Engineer: The target is a class I SAM-dependent methyltransferase from Limosilactobacillus fermentum.

Target sequence: MQSTKYKLIDRVVGETRLAATDQVLDLGCGHGAVMLAVAKHLEAPGKVTGVDIWKKVDQAGNSQAATQAVIEAAGVSQVAQLQTADMTALPFNDNQFDAVFASLSLHNVKPKQARRQALTEALRVLKPGGRLVIIDIEHSGEYRRALATLGAQEIEVINAGLDGVYGVMVTRVLTASK

Starting minibinder: MLTEEELTEVLFLNFERERRIYRGILREYDRRRGRLSLAESADILEDAIYALDDVEMALEEYIEQLRRLA

Predicted structure:
Amino acid sequence: MQSTKYKLIDRVVGETRLAATDQVLDLGCGHGAVMLAVAKHLEAPGKVTGVDIWKKVDQAGNSQAATQAVIEAAGVSQVAQLQTADMTALPFNDNQFDAVFASLSLHNVKPKQARRQALTEALRVLKPGGRLVIIDIEHSGEYRRALATLGAQEIEVINAGLDGVYGVMVTRVLTASK
Amino acid sequence: MLTEEELTEVLFLNFERERRIYRGILREYDRRRGRLSLAESADILEDAIYALDDVEMALEEYIEQLRRLA
């Protein structure tokens, strides 16, 4: 297990200051690292919903069933659920979530117009005053400018520090509010 | 785990990487300028603006690291 990645995620989730009953969305949830970190802060009826398209990049373990098993093994099924969805066309209502996370997922959406659409959808499903948190290794300038154009407020980008270094690439944490 | 010296070098190399990306976009624009539509030109130059933001952020991060160690 990559312990520095989990340390970064735990810190970022903690700094978001979730309420126990918050509704949280995790875009491109993959193996569930953000979902597990978020679930530590939630009590029913609070819930984290993880969405992914479950691309077959790893037939042995990169599937919805594998991530569901991680959730069950962690004992957080009462506050964590999975759903198949494309982040460019989310099957959720406007103003549904208190917070939206995207960790190491948005950079895989191509081209830049599709990433713009994903950001539009993230803001659409956020409640007014809700927080968007993006953890990524690329495109922070694109995200910042796109979010400003889309009317997001309090846009901040910070370096993730030692926990976020991948070769010569650094991880940045972007936060914004609706 | 990275030492402070190793982190300083990573931040410099990351700044150099971002500079190369930005300059690469501008070279592509220069090479194709006479053959691009107005929409294509705007699209490439938008990519350059995005890349320039990343250069600024990387440079600021490197400067901050130098100041921390000074």

Analyst: All structures and binding outcomes here are computed, not measured.

Engineer: The first trial is E61R. Is that predicted to be a stronger binder, a weaker binder, or no change?

Analyst: A weaker binder. E61, on the binder's second helix, hydrogen-bonds to target N159 and forms a salt bridge with target R172, both on strands. The arginine variant cannot be placed reliably, but a positive charge facing R172 plausibly turns attraction into repulsion. The starting design remains the template, meaning the best so far.

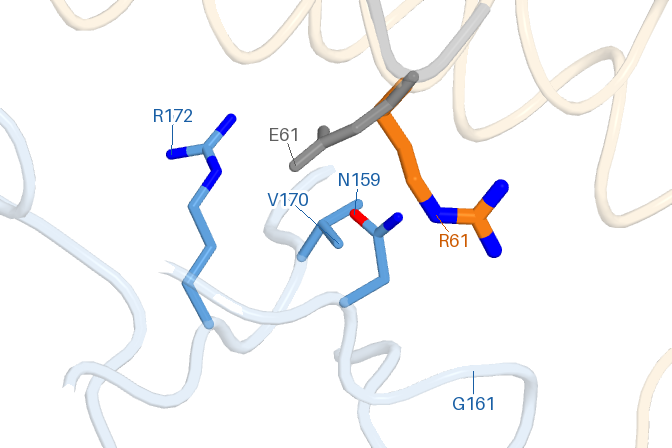
E61R near target N159 and R172, with the old side chain gray, the new one orange and target residues blue. The close-ups each come from a single predicted structure, whose polar contacts are dashed; some don't hold up in repeat predictions, and the text doesn't count them.

Engineer: How does D54N stack up against the template on predicted binding?

Analyst: Behind it, so D54 stays. This second-helix aspartate hydrogen-bonds to the backbone of target G141, near the start of a helix. The variant's position is uncertain. Asparagine is similar in size but neutral, which suggests the charge matters, perhaps because exposed backbone NH groups at a helix's start favor a carboxylate.

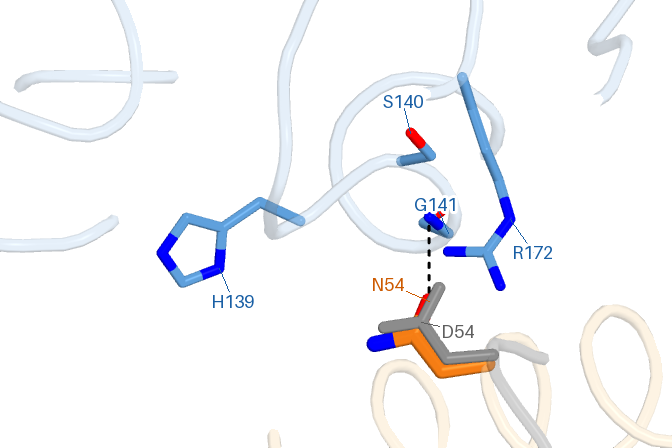
D54N beside target H139, S140 and G141.

Engineer: Were the binder to carry R17A/M57E, how would it fare?

Analyst: Likely far worse than the template, and no dependable binding arrangement emerges. In the template, first-helix R17 lies against target M169, while second-helix M57 covers target S140, V157 and R172. Alanine removes reach and glutamate replaces a hydrophobic side chain with a charge. Either could be responsible, and neither is kept.

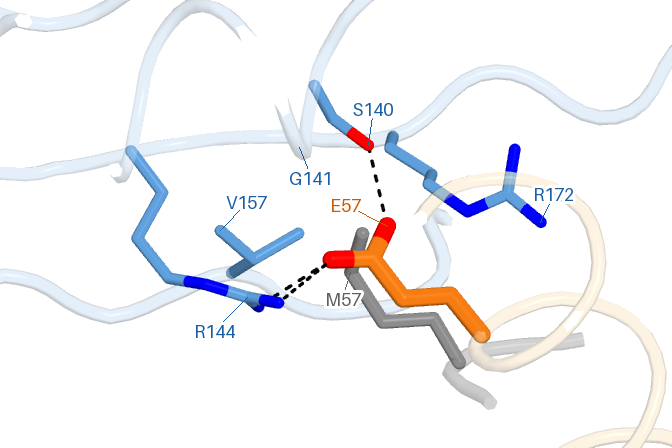
M57E with target S140, R144, V157 and R172.

Engineer: Can V10W/D43Q/E61H out-bind the template?

Analyst: No, it is predicted to fall far short, with its placement unresolved. Binder V10 rests against target loop residue V165, where tryptophan may be too bulky. Binder D43 and E61 pair with target K112 and R172, and both lose their negative charge. The individual costs can't be separated, and the template stands.

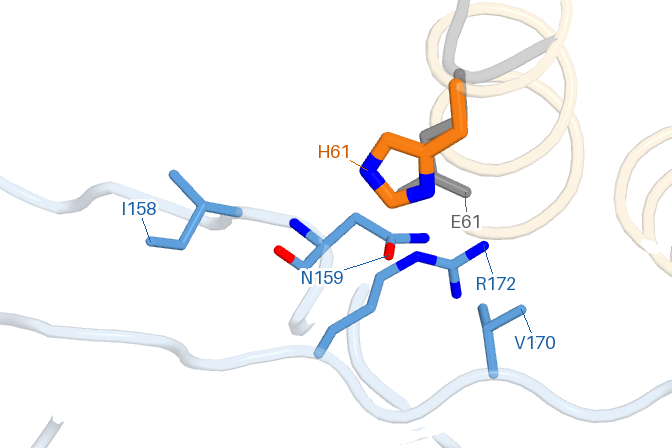
E61H near target N159 and R172, with the variant laid onto the earlier design's pose.

Engineer: Where do the predictions put L7F/A58S: stronger, weaker or unchanged?

Analyst: Much stronger, and it becomes the template. On the first helix, L7 meets only target L162, whereas F7 spreads across G161, L162 and V165. Position 58 just grazes target R172 as either alanine or serine, and binder M57 gains contact with target R144. A broad ring covering a hydrophobic loop is the more obvious explanation, though neither mutation is tried alone.

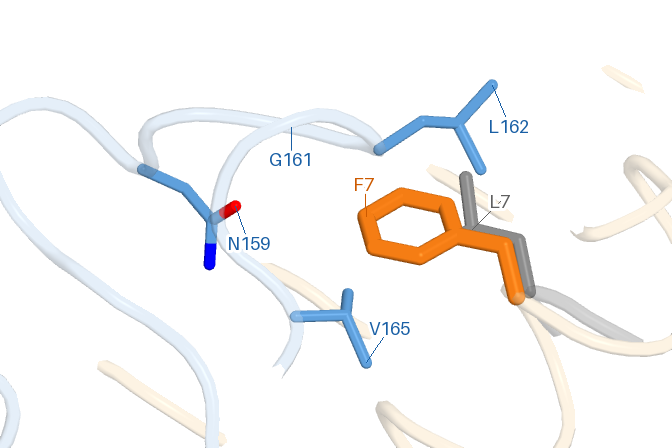
L7F beside target G161, L162 and V165.

Engineer: How does D43S/Y50F/E56I compare with this new template?

Analyst: Ahead of it in the predictions, so all three second-helix mutations carry forward. S43 gives up the aspartate's salt bridge to target K112 and a hydrogen bond to target Q113, but bonds to K112 through both backbone and side chain. F50 lies against target E142 and R145 as tyrosine does, so the hydroxyl appears dispensable. Position 56 has no consistent partner on the target either way. These contacts don't reveal where the gain comes from.

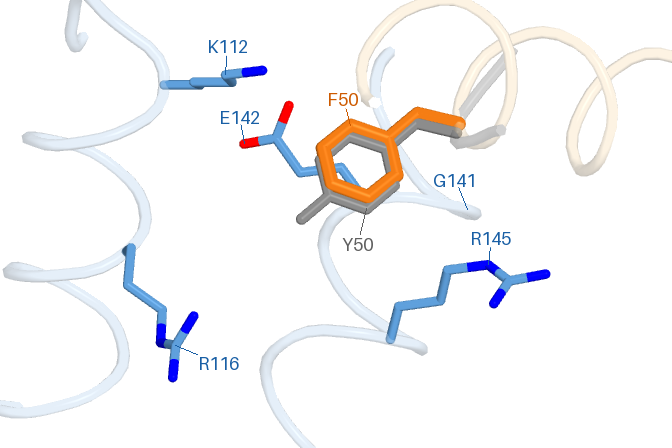
Y50F next to target E142 and R145.

Engineer: Suppose the binder carried R35S/L38R. How would it do?

Analyst: Likely on par with the template, which stays. Position 35 is in the loop between the binder's helices and 38 is early in the second helix. Neither engages the target before or after, which probably explains why such different side chains are tolerated.

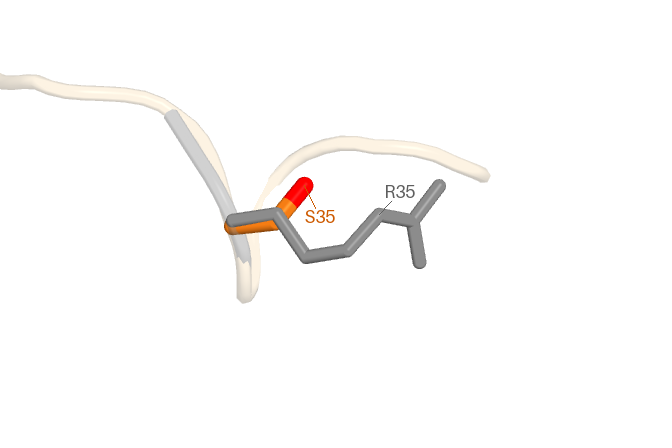
R35S, with no target residue close enough to be drawn.

Engineer: Is M57Y predicted to bind more tightly than the template?

Analyst: Yes, and it takes over as the template. Tyrosine keeps methionine's contacts with target S140, V157 and R172, and turns a simple contact with target R144 into a hydrogen bond. Binder D53 also picks up a salt bridge to R144. This single mutation suggests that the partly hydrophobic, partly polar site suits a ring with a polar tip.

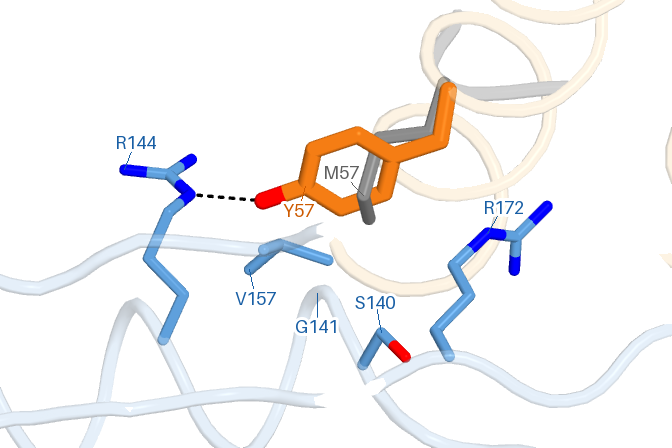
M57Y among target S140, R144, V157 and R172.

Engineer: Sort N14H/R17N for me: stronger, weaker or no change?

Analyst: Predicted to be much weaker, so it is dropped. Histidine at 14 still meets target V170, as asparagine does. N17, however, no longer holds the contact that R17 makes with target M169, and binder E18 loses the salt bridge it has to target R172 in the template. Arginine's long aliphatic stem may be needed to reach M169, although H14 could share the blame.

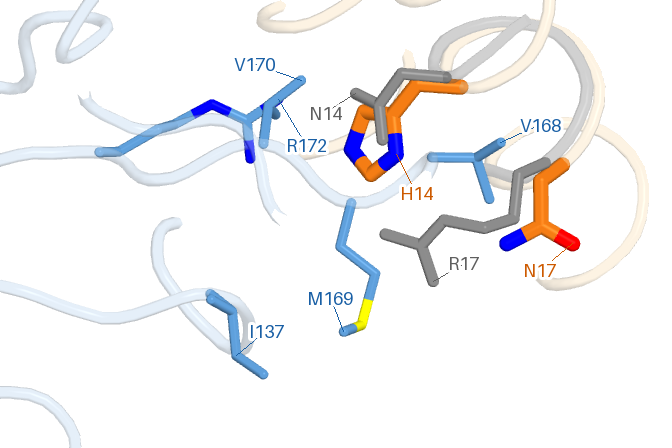
N14H/R17N beside target V168, M169, V170 and R172.

Engineer: Where does F50I stand against the template?

Analyst: Far behind on predicted binding, so F50 stays. Isoleucine keeps the contact with target E142 but loses R145. Elsewhere, binder S43 loses its hydrogen bonds to target K112, and binder E18 its salt bridge to target R172. A short, branched side chain probably cannot replace the flat face that phenylalanine or tyrosine offers the arginine.

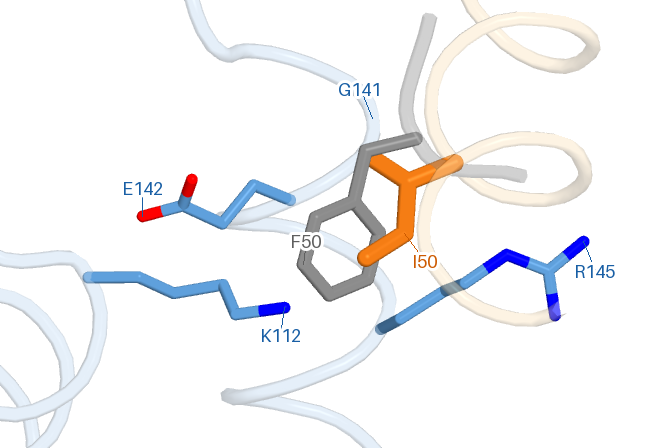
F50I near target G141, E142 and R145.

Engineer: What if the binder had F7M/N14Y?

Analyst: It would likely bind far worse, and the prediction settles on no trustworthy arrangement. Methionine removes the ring that covers target G161, L162 and V165, while tyrosine puts a large ring where the small N14 meets target V170. Lost coverage and crowding are both plausible, and neither mutation is retained.

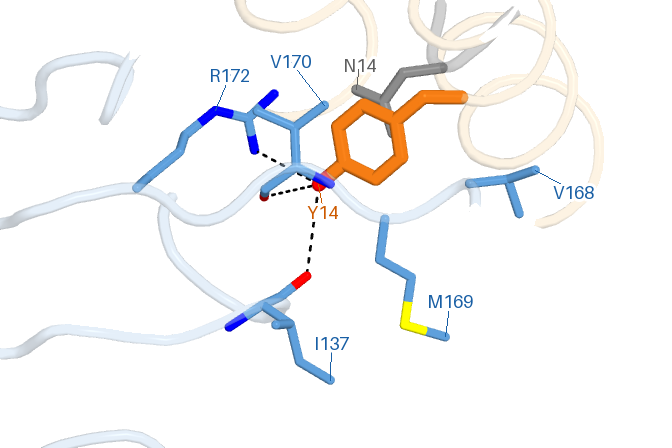
N14Y near target V168, M169 and V170.

Engineer: Can L11K/E46Q beat the template?

Analyst: No, it is predicted to trail by a wide margin, and where it sits is unclear. First-helix L11 only brushes target N159 and V170, but lysine would bring a charge to that partly hydrophobic edge. Glutamine at 46, on the second helix, cannot keep glutamate's salt bridge to target K112. Either might hurt, and the template is unchanged.

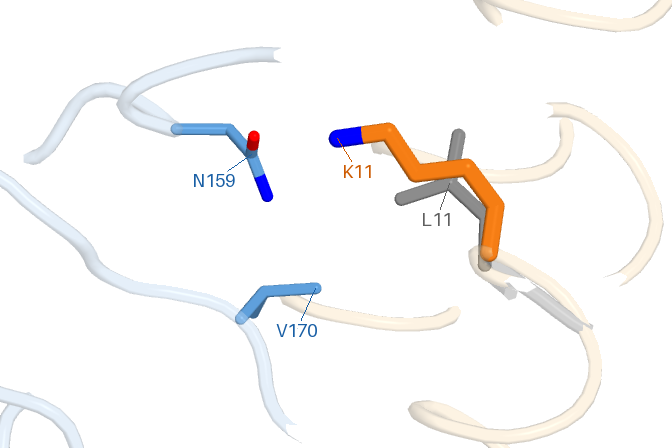
L11K near target N159 and V170, with the variant laid onto the earlier design's pose.

Engineer: Which bin does E18W/I49G/D53S fall into: stronger, weaker or no change?

Analyst: Much weaker by prediction, so it is set aside. W18 trades the salt bridge to target R172 for contact with target E138. G49 loses isoleucine's contact with target R145, and glycine tends to destabilize helices. S53 gives up the salt bridges to target R144 and R145 and hardly reaches G141. Binder D54 switches from the target's G141 backbone to R172, and binder L2 leaves target L162. Stripping partners from the arginines probably hurts, but no one mutation can be singled out.

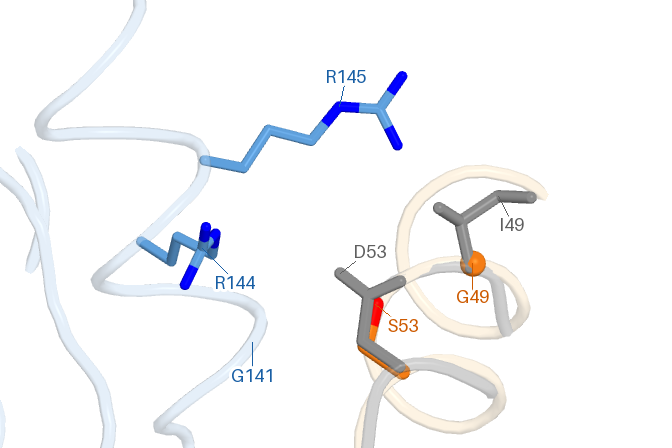
D53S/I49G beside target G141, R144 and R145.

Engineer: How does F50M measure up to the template?

Analyst: Well behind it in the predictions, so F50 stays again. Methionine touches target G141 and E142 but, like isoleucine, loses R145. Binder S43 and E46 also lose their bonds to target K112. With both branched and flexible replacements faring badly, hydrophobicity alone seems insufficient, and the aromatic ring looks important.

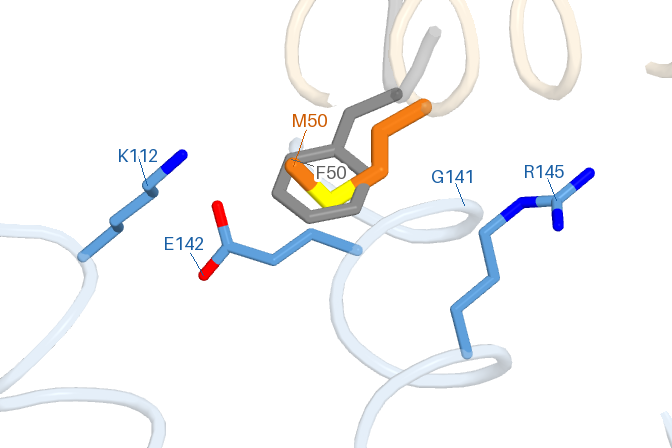
F50M near target K112, G141, E142 and R145.

Engineer: And were the binder to carry L11A/D53E?

Analyst: Likely worse than the template. A11 loses leucine's light touch on target N159 and V170, while E53 keeps the salt bridges to target R144 and R145 and lies against R144 too. Binder F7 gains target V170, and binder D54 gains bonds to target R172 and the H139 backbone. But binder V10 and L13 lose target V165 and V168, and binder Y57 loses its hydrogen bond to R144. Either mutation might shift the fit, so preserving charge is no guarantee.

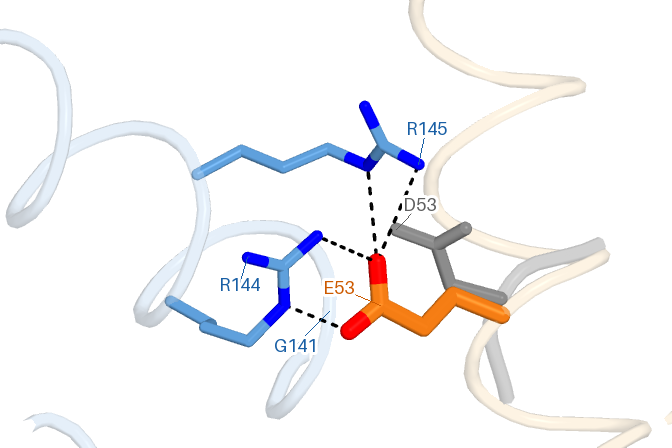
D53E beside target G141, R144 and R145.

Engineer: Which design is best overall?

Analyst: The template established by M57Y. It carries L7F/D43S/Y50F/E56I/M57Y/A58S, has a confidently modelled interface, and is predicted to bind far better than the start.

Final sequence: MLTEEEFTEVLFLNFERERRIYRGILREYDRRRGRLSLAESASILEDAIFALDDVIYSLEEYIEQLRRLA

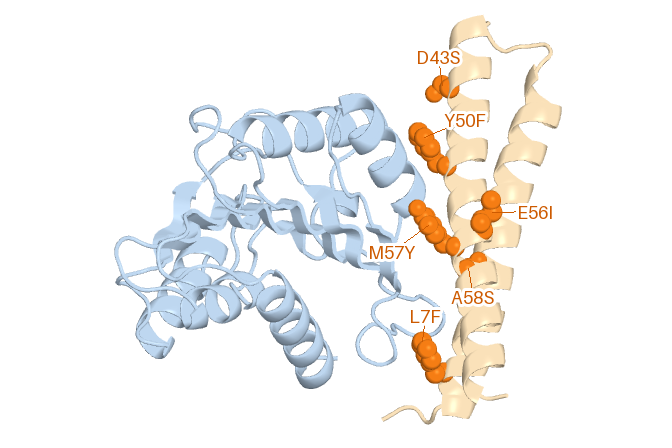
The final complex, with the target pale blue, the binder pale orange and side chains that differ from the start as orange spheres.

Engineer: What does this target want from a binder?

Analyst: The predictions favor hydrophobic coverage of the target loop from G161 to V170. The binder supplies it with aromatic F7, supported by L2, V10 and L13, with small N14 against target V170 and long R17 against target M169. The evidence for these positions comes from combined mutations or contacts alone.

On the binder's second helix, single mutations give firmer guidance. They favor an aromatic ring at 50 against target E142 and R145, tyrosine at 57 bonding to target R144, aspartate at 54 for the target's G141 backbone, and glutamate at 61 for target N159 and R172. Around these, binder E18 pairs with target R172, D53 and I49 attend to the target's R144/R145 patch, and S43, E46 and D47 hold target K112.

The predictions argue against a non-aromatic residue at 50, neutralizing 54, or a positive charge at 61. More tentatively, they disfavor shortening 17, enlarging 10 or 14, replacing L11, or removing the acids at 18, 46 and 53. Binder position 43 can do without its charge, and positions 35 and 38 appear to have room to vary.